# Reshaping an antibody interface with citrate lyase acyl carrier protein

The surface covered by the antibody lay mainly on the β-strands of the citrate lyase acyl carrier protein from Pectobacterium carotovorum subsp. carotovorum. Together with the adjoining loops, these strands offered a mixture of nonpolar, polar and charged side chains.

Target sequence: MKIVKESLAGTFESSDLLVKVAPADGKLTVVINSEVMKQFGHQIKQVVNETLAALGVQEGTIIVDDKGALDCVIRARVQSAVLRATDGQQIEWETL

Starting antibody Fv: VH: QVQLVQSGAEVKKPGASVKVSCKASGYTFTTHWMNWVRQAPGQGLEWMGDILPRVDFTQYDKKFQGRVTMTRDTSISTAYMELSRLRSDDTAVYYCARDSGPYYGSYGMAVWGQGTTVTVSS VL: DIQMTQSPSFLSASVGDRVTITCRASQGIEYLLAWYQQKPEKAPKRLIYAADILQSGVPSRFSGSGSGTEFTLTISSLQPEDFATYYCQQSWSLVRTFGQGTKLEIK

This is the structural model for those sequences.
Amino acid sequence: MKIVKESLAGTFESSDLLVKVAPADGKLTVVINSEVMKQFGHQIKQVVNETLAALGVQEGTIIVDDKGALDCVIRARVQSAVLRATDGQQIEWETL
Amino acid sequence: QVQLVQSGAEVKKPGASVKVSCKASGYTFTTHWMNWVRQAPGQGLEWMGDILPRVDFTQYDKKFQGRVTMTRDTSISTAYMELSRLRSDDTAVYYCARDSGPYYGSYGMAVWGQGTTVTVSS
Amino acid sequence: DIQMTQSPSFLSASVGDRVTITCRASQGIEYLLAWYQQKPEKAPKRLIYAADILQSGVPSRFSGSGSGTEFTLTISSLQPEDFATYYCQQSWSLVRTFGQGTKLEIK
Repeated sequence: MKIVKESLAGTFESSDLLVKVAPADGKLTVVINSEVMKQFGHQIKQVVNETLAALGVQEGTIIVDDKGALDCVIRARVQSAVLRATDGQQIEWETL
Repeated sequence: QVQLVQSGAEVKKPGASVKVSCKASGYTFTTHWMNWVRQAPGQGLEWMGDILPRVDFTQYDKKFQGRVTMTRDTSISTAYMELSRLRSDDTAVYYCARDSGPYYGSYGMAVWGQGTTVTVSS
Repeated sequence: DIQMTQSPSFLSASVGDRVTITCRASQGIEYLLAWYQQKPEKAPKRLIYAADILQSGVPSRFSGSGSGTEFTLTISSLQPEDFATYYCQQSWSLVRTFGQGTKLEIK
């Protein structure tokens, strides 16, 4: 999928995260800030990168502010932010 | 205590460049976004761009794209903003301003420098 | 860029008055809005973030509300030290923008 506009998903509340995405040609930049970065930073980065790969995202700026979200919440917020940043591209819900 | 201390006032001619420094202390410089905001005399606040010092990642408002460069030196915890091809309407106070909290972008700008007056006149 | 429009641009009020300043975004920004106070020849000071969360050390007479495209800053009983210029600022976009400001002066 291609990020063609800015979007946002999630909240700053405990056990949630805020995901912002924006277009960027030829470059994928993932910036992660987390309350639990020292303990779980590797895990958060892995979930974010796996989710982006599953969506076929190769370009864009993705900024994540995490307040201790579970992996399933991280995955859902990244998916929502990316899907909102596409120009009505067809969603294949059954692939998940 | 958290402090941002900026370089002193500058007087420039049109066509010149100016480079303002912002020295940070009291926190881990690399973990917080640093913003640059300017204010022309009698006018409002104008966001110019930001930098994340850890990765040297920058974003600029389109109004300044091509004229502004934001850099940093992590060894001395200092951010820089350089504005080129100065015009008289670039006369303003220039602020550095740090985002709040380590690992919390987007809560706005919690800590501000004292401002640097740049005057552009012929 | 997301435009932030404040109203009024100028407000004259008396000590003890209730004051309301509004901020309108050109698109939805959810709750990602901050309010700043600026006194003459001083750097701005953040009062409120996330639309309605009061910065530590800011008097409780200040409050914020709103979401989406419309936001308000309210000062419930104006004090002499509250005469200043107020700015809203959105953080929804990676490109941050301020409102034009509201100058609050003594009547």

Each chain was numbered sequentially, without an antibody numbering scheme. Binder residues carry the prefix VH or VL, and residues without a prefix belong to the target. All structures and effects described here were predicted, and none rests on a binding measurement.

Initially, VH Trp33 rested against Ile63, VH Phe57 against Thr29 and Thr61, and the third heavy-chain loop, CDR-H3, against Phe12. The light-chain loop CDR-L3 reached from Glu6 across Lys20 to Ile63. Each step was built on and compared with the best design so far, called the reference.

## The Ile63 patch and CDR-L3

In step 1, VH p.Trp33Tyr + VH p.Tyr103Phe was predicted to be tolerated, with no clear change, and the reference stayed in place. The smaller VH Tyr33 only grazed Val31 and Ile63. VH Phe103 lay against Phe12, Glu35, Asp65 and Lys67, whereas the tyrosine had just brushed Asp65. Gains at one position may have offset losses at the other.

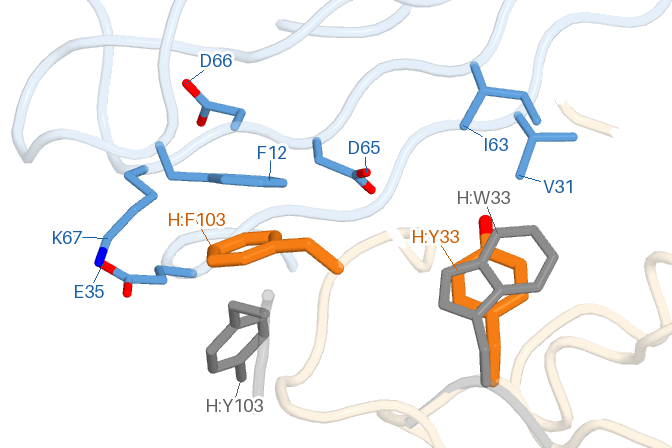
VH p.Trp33Tyr + VH p.Tyr103Phe near Phe12, Ile63 and Asp65, with the old binder overlaid on the new pose, old side chains in gray, new ones in orange and target residues in blue. Each close-up shows one of several predicted models, with close polar atoms joined by dashes; the description keeps to bonds found in a majority of the models.

Step 2, VL p.Trp92Thr + VL p.Leu94Tyr, was predicted to be severely damaging and was discarded. VL Trp92 had covered Glu6, Ser7 and Leu8, while VL Leu94 had nestled among Lys20, Ala22, Thr61 and Ile63. The variant could not be placed reliably on the target. Losing a broad ring or crowding the leucine's site could each have been responsible.

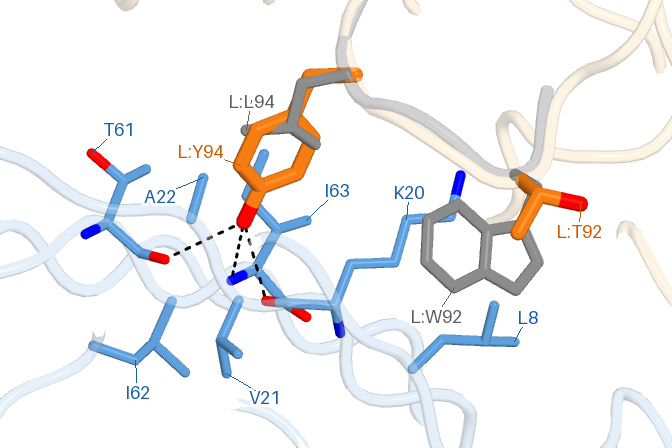
VL p.Trp92Thr + VL p.Leu94Tyr, shown with Leu8, Lys20, Ala22, Thr61 and Ile63.

## CDR-H3 around Lys20 and Asp65

For step 3, VH p.His32Tyr + VH p.Tyr104His + VL p.Glu30Asp, the predicted effect was slightly advantageous, and the variant became the reference. VH Tyr104 had only skimmed Asn33 and Asp65. The histidine made backbone hydrogen bonds to Lys20 and Asp65, added a side-chain bond to Lys20 and touched Ile63, although VH Ser106 lost its own bond to Lys20. A neutral histidine can accept a hydrogen bond from lysine, which may have suited this site. VH position 32 still lacked a lasting contact and VL position 30 still grazed Leu8, but the three effects were not separated.

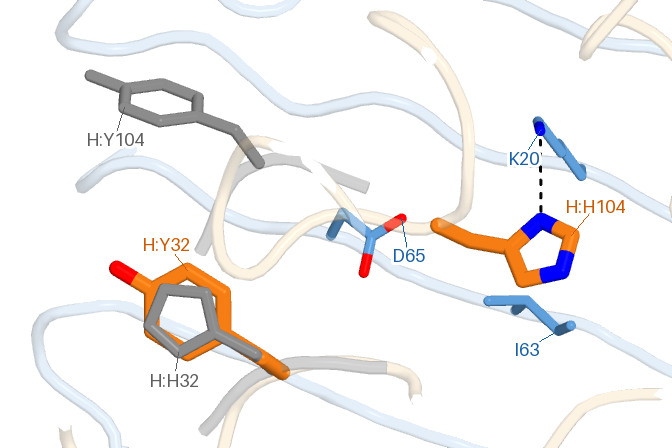
VH p.Tyr104His + VH p.His32Tyr with Lys20, Ile63 and Asp65, the old binder overlaid on the new pose.

Step 4 tried VH p.Trp33Tyr + VH p.His104Phe, which was predicted to be tolerated but brought no gain and was not kept. VH Tyr33 again sat loosely over Val31 and Ile63. VH Phe104 exchanged the histidine's hydrogen bonds for contact with Phe12, Leu18, Asp65 and Lys67, and VH Ser106 recovered its bond to Lys20. These new contacts may have compensated for the lost ones.

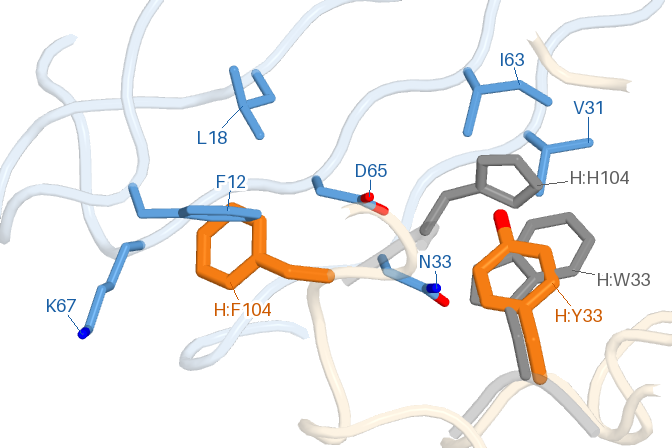
VH p.Trp33Tyr + VH p.His104Phe among Phe12, Leu18, Val31, Ile63 and Asp65.

VH p.Pro102Gln + VH p.Tyr103Phe, in step 5, was predicted to be slightly advantageous and was carried forward. VH Gln102 preserved the backbone hydrogen bond to Asn33. Without the hydroxyl, VH Phe103 gave up the bond that tyrosine made to Glu35 in the reference, but it kept Phe12, Asp65 and Lys67 and also reached Asp66. Either a freer backbone or a better-seated ring might explain the small gain.

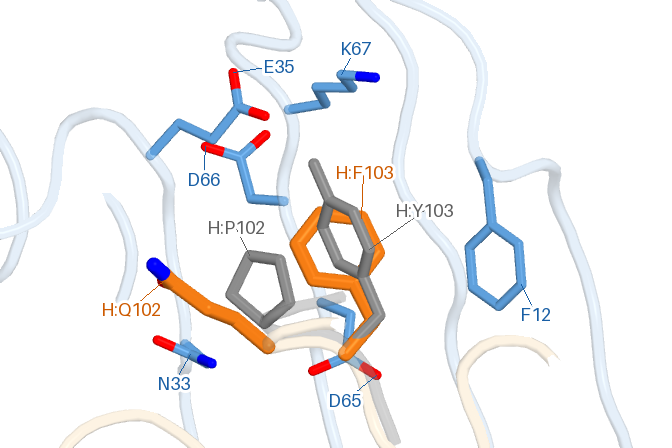
VH p.Pro102Gln + VH p.Tyr103Phe beside Phe12, Asn33, Glu35 and Asp65 to Lys67.

## The Glu6 to Leu8 edge

Step 6 made the single substitution VL p.Trp92Arg, which was predicted to be damaging and was dropped. Arginine retained the contact with Leu8 but not those with Glu6 and Ser7, and no salt bridge to Glu6 appeared. Some heavy-chain contacts also shifted. The result suggested that a broad, flat ring suited this edge better than a flexible, positively charged chain.

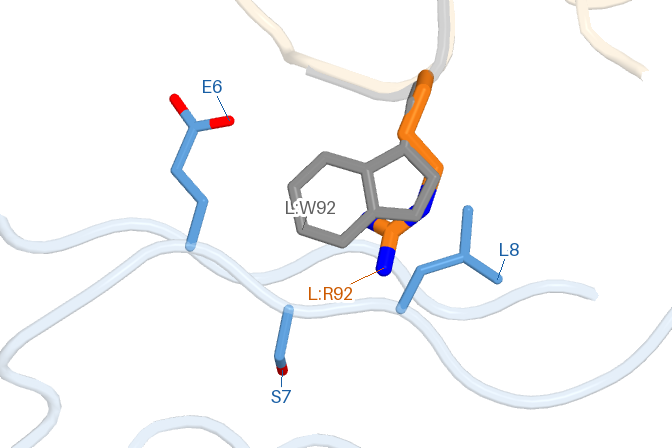
VL p.Trp92Arg with Glu6, Ser7 and Leu8.

## CDR-H2 and the Thr29 to Asn33 strand

In step 7, VH p.Phe57Tyr + VH p.Gln59Met + VH p.Phe103His was predicted to be tolerated, roughly matching the reference without replacing it. VH Tyr57 kept Thr29 and Val31 but traded Thr61 for Ile63, and VH Met59 lost the glutamine's faint contact with Ile63. VH His103 exchanged Asp66 for Leu18 and hydrogen-bonded to the Asp65 backbone. VH Trp33 also bonded to Asp65, yet the added bonds brought no net benefit, perhaps because polar groups must shed water to form them.

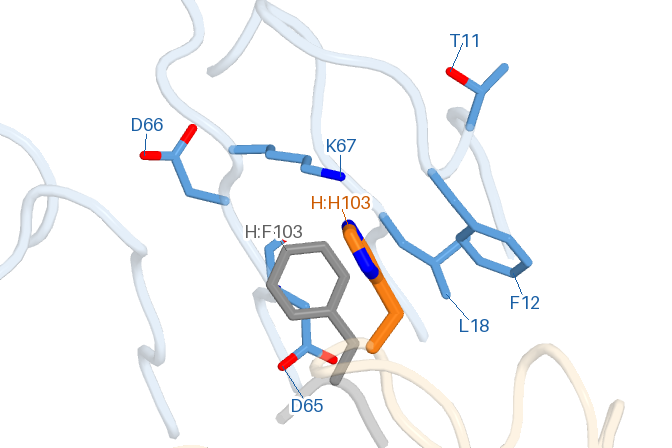
VH p.Phe103His near Phe12, Leu18, Asp65 and Lys67.

The prediction for step 8, VH p.Leu52His, was advantageous, giving a new reference. Leucine had scarcely reached Val31, whereas histidine lay against it and hydrogen-bonded to Asn33. Nearby, VH Arg54 gained a bond to Asn33 as VH Thr31 lost one, VH Val55 met Val31, and VH Phe103 met Asn33. Because it was made alone, this substitution could be credited with the gain. A compact polar ring probably suited a site where a nonpolar side chain adjoined an amide.

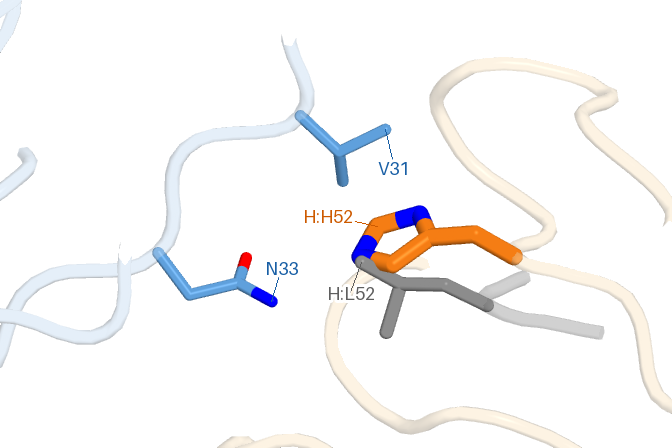
VH p.Leu52His beside Val31 and Asn33.

Step 9 combined VH p.Gln102Ser + VL p.Ser91Trp + VL p.Leu94Ile, was predicted to be damaging, and was set aside. VH Gln102 had by then leaned on Asn33 and bonded to the Ser34 backbone, while serine made only a backbone bond to Asn33. VL Trp91 gained Phe12 and VL Ile94 lost Ala22, both keeping their backbone bonds. VH His52 and VH Arg54, though unaltered, lost their bonds to Asn33, so part of the cost may have been indirect.

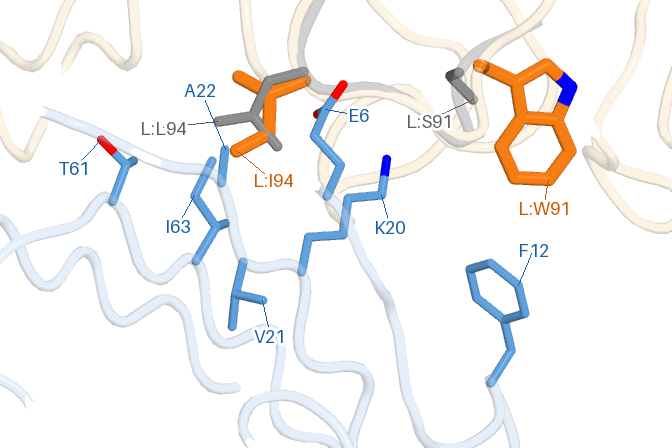
VL p.Ser91Trp + VL p.Leu94Ile with Glu6, Phe12, Lys20, Ala22 and Ile63.

## The Phe12 and Leu18 patch

With VH p.Trp33Tyr + VH p.Ser106Leu, step 10 was predicted to be advantageous, and both substitutions entered the reference. VH Tyr33 made only light contact where tryptophan had covered Val31 and Ile63. VH Leu106 spanned Phe12 and Leu18, whereas serine had reached only Phe12. Meanwhile VH Phe103 left Phe12, and VH His104 left Ile63. Covering the hydrophobic patch was a plausible source of the gain, since VH Tyr33 had appeared in two neutral steps, but the leucine was never tested alone.

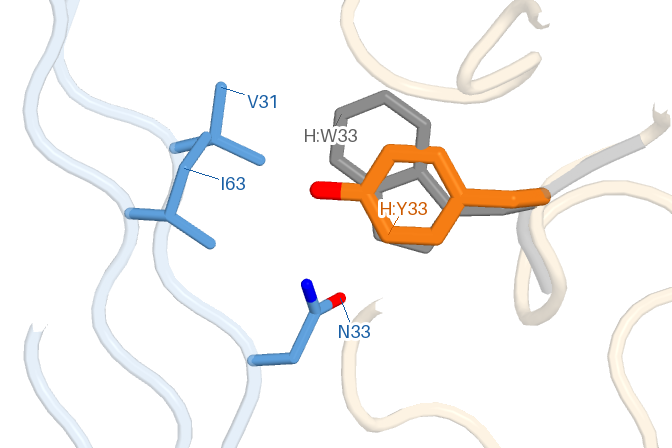
VH p.Trp33Tyr near Val31, Asn33 and Ile63.

Step 11, VH p.Phe103His + VH p.Leu106Ile + VL p.Trp92Ala, was predicted to be severely damaging and was rejected. The original residues had covered Asp65 to Lys67, Phe12 with Leu18, and Glu6 to Leu8, respectively. No dependable model of the new complex emerged. Removal of the tryptophan was a reasonable suspect after step 6, although the heavy-chain substitutions could have contributed.

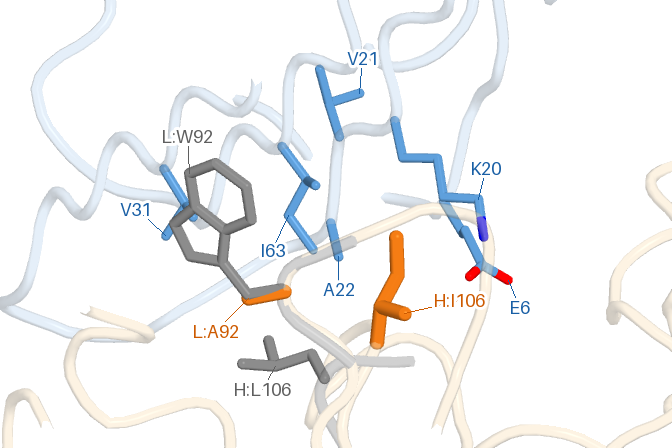
VH p.Leu106Ile + VL p.Trp92Ala with Glu6, Lys20, Val31 and Ile63, the old binder overlaid on the new pose.

In step 12, VH p.Gln102Pro + VH p.Leu106Pro was predicted to be highly damaging, so the reference stood. VH Pro102 loosened the contact with Asn33, and VH Pro106 kept Phe12 but lost Leu18. VH Arg54 also lost its bond to Asn33, and VH Val55 left Val31. Earlier references had accommodated VH Pro102, so the second proline, or the pair together, may have constrained the loop unfavorably.

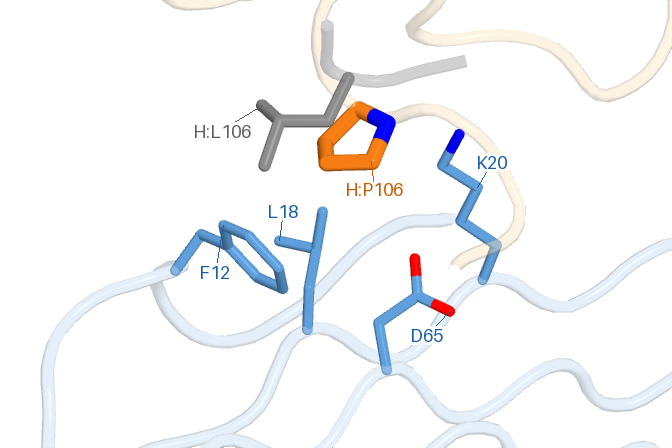
VH p.Leu106Pro with Phe12, Leu18, Lys20 and Asp65.

## The surface around Thr61

Step 13 introduced VH p.Phe57Thr + VL p.Leu94His, a pair predicted to be severely damaging and not retained. VH Phe57 had covered Thr29, Val31 and Thr61, and VL Leu94 had met Lys20, Thr61 and Ile63. The variant's position on the target was uncertain, leaving its contacts unknown. Replacing both hydrophobic side chains with more polar ones may have undermined this shared patch.

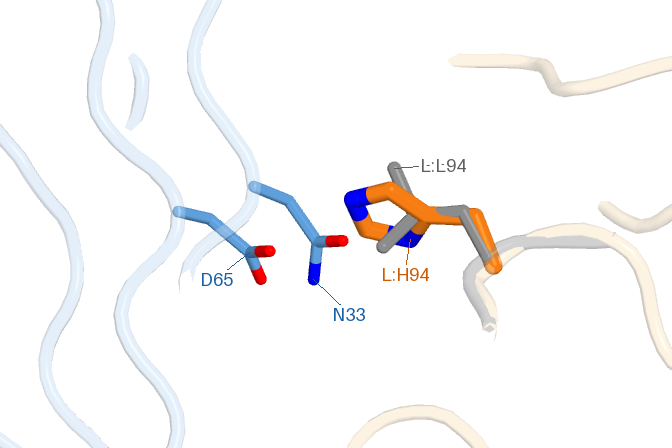
VL p.Leu94His with Asn33 and Asp65, the old binder overlaid on the new pose.

For VH p.Phe57Met + VH p.Tyr107Gln, in step 14, the predicted effect was strongly damaging, and the variant was discarded. Methionine reached the same residues as phenylalanine, and VH Gln107 lost only a marginal contact with Lys67. These local differences did not explain so large an effect. The loss of the bonds from VH His52 and VH Arg54 to Asn33, also seen in step 9, may have contributed.

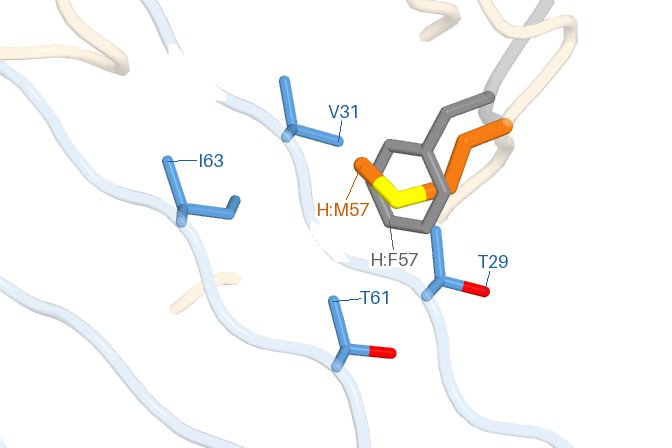
VH p.Phe57Met beside Thr29, Val31, Thr61 and Ile63.

## The interface as a whole

The best design was the reference from step 10, predicted to be far better than the start, with a confidently modelled interface. It carried p.His32Tyr + p.Trp33Tyr + p.Leu52His + p.Pro102Gln + p.Tyr103Phe + p.Tyr104His + p.Ser106Leu in VH, and p.Glu30Asp in VL.

Final antibody Fv: VH: QVQLVQSGAEVKKPGASVKVSCKASGYTFTTYYMNWVRQAPGQGLEWMGDIHPRVDFTQYDKKFQGRVTMTRDTSISTAYMELSRLRSDDTAVYYCARDSGQFHGLYGMAVWGQGTTVTVSS VL: DIQMTQSPSFLSASVGDRVTITCRASQGIDYLLAWYQQKPEKAPKRLIYAADILQSGVPSRFSGSGSGTEFTLTISSLQPEDFATYYCQQSWSLVRTFGQGTKLEIK

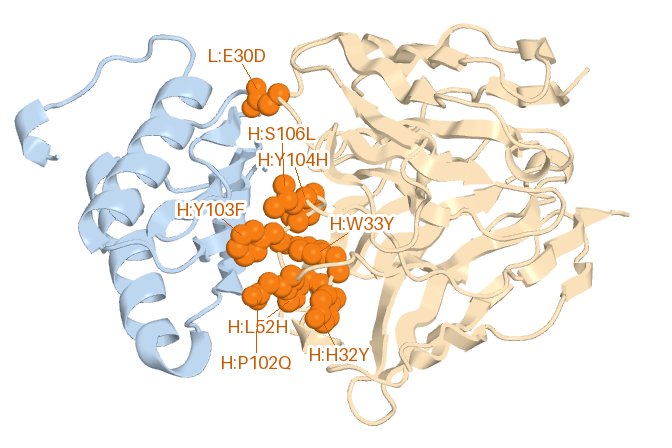
The whole final complex, with the target in pale blue, the binder in pale orange and side chains that differ from the start as orange spheres.

The predictions favored nonpolar coverage of the target interspersed with well-placed hydrogen bonds. In CDR-H2, this meant a polar ring at VH position 52 for Val31 and Asn33, supported by VH Arg54 and VH Val55, and an aromatic ring at VH position 57 over Thr29 and Val31. In CDR-H3, the favored arrangement placed VH Gln102 against Asn33, a ring at VH position 103 along Asp65 to Lys67, VH His104 at Lys20 and Asp65, and an aliphatic VH Leu106 across Phe12 and Leu18. VH positions 33, 103 and 104 accepted other rings in the combinations tried.

In the light chain, the predictions favored keeping the broad VL Trp92 over Glu6 to Leu8 and the nonpolar VL Leu94 by Thr61 and Ile63, with VL Ser91 and VL Ser93 bonding to Lys20 and Glu6. They argued directly against arginine at VL position 92. On the weaker evidence of combined substitutions, they also disfavored small residues there, rings at VL position 94, nonaromatic residues at VH position 57, proline at VH position 106, and changes that pulled CDR-H2 away from Asn33.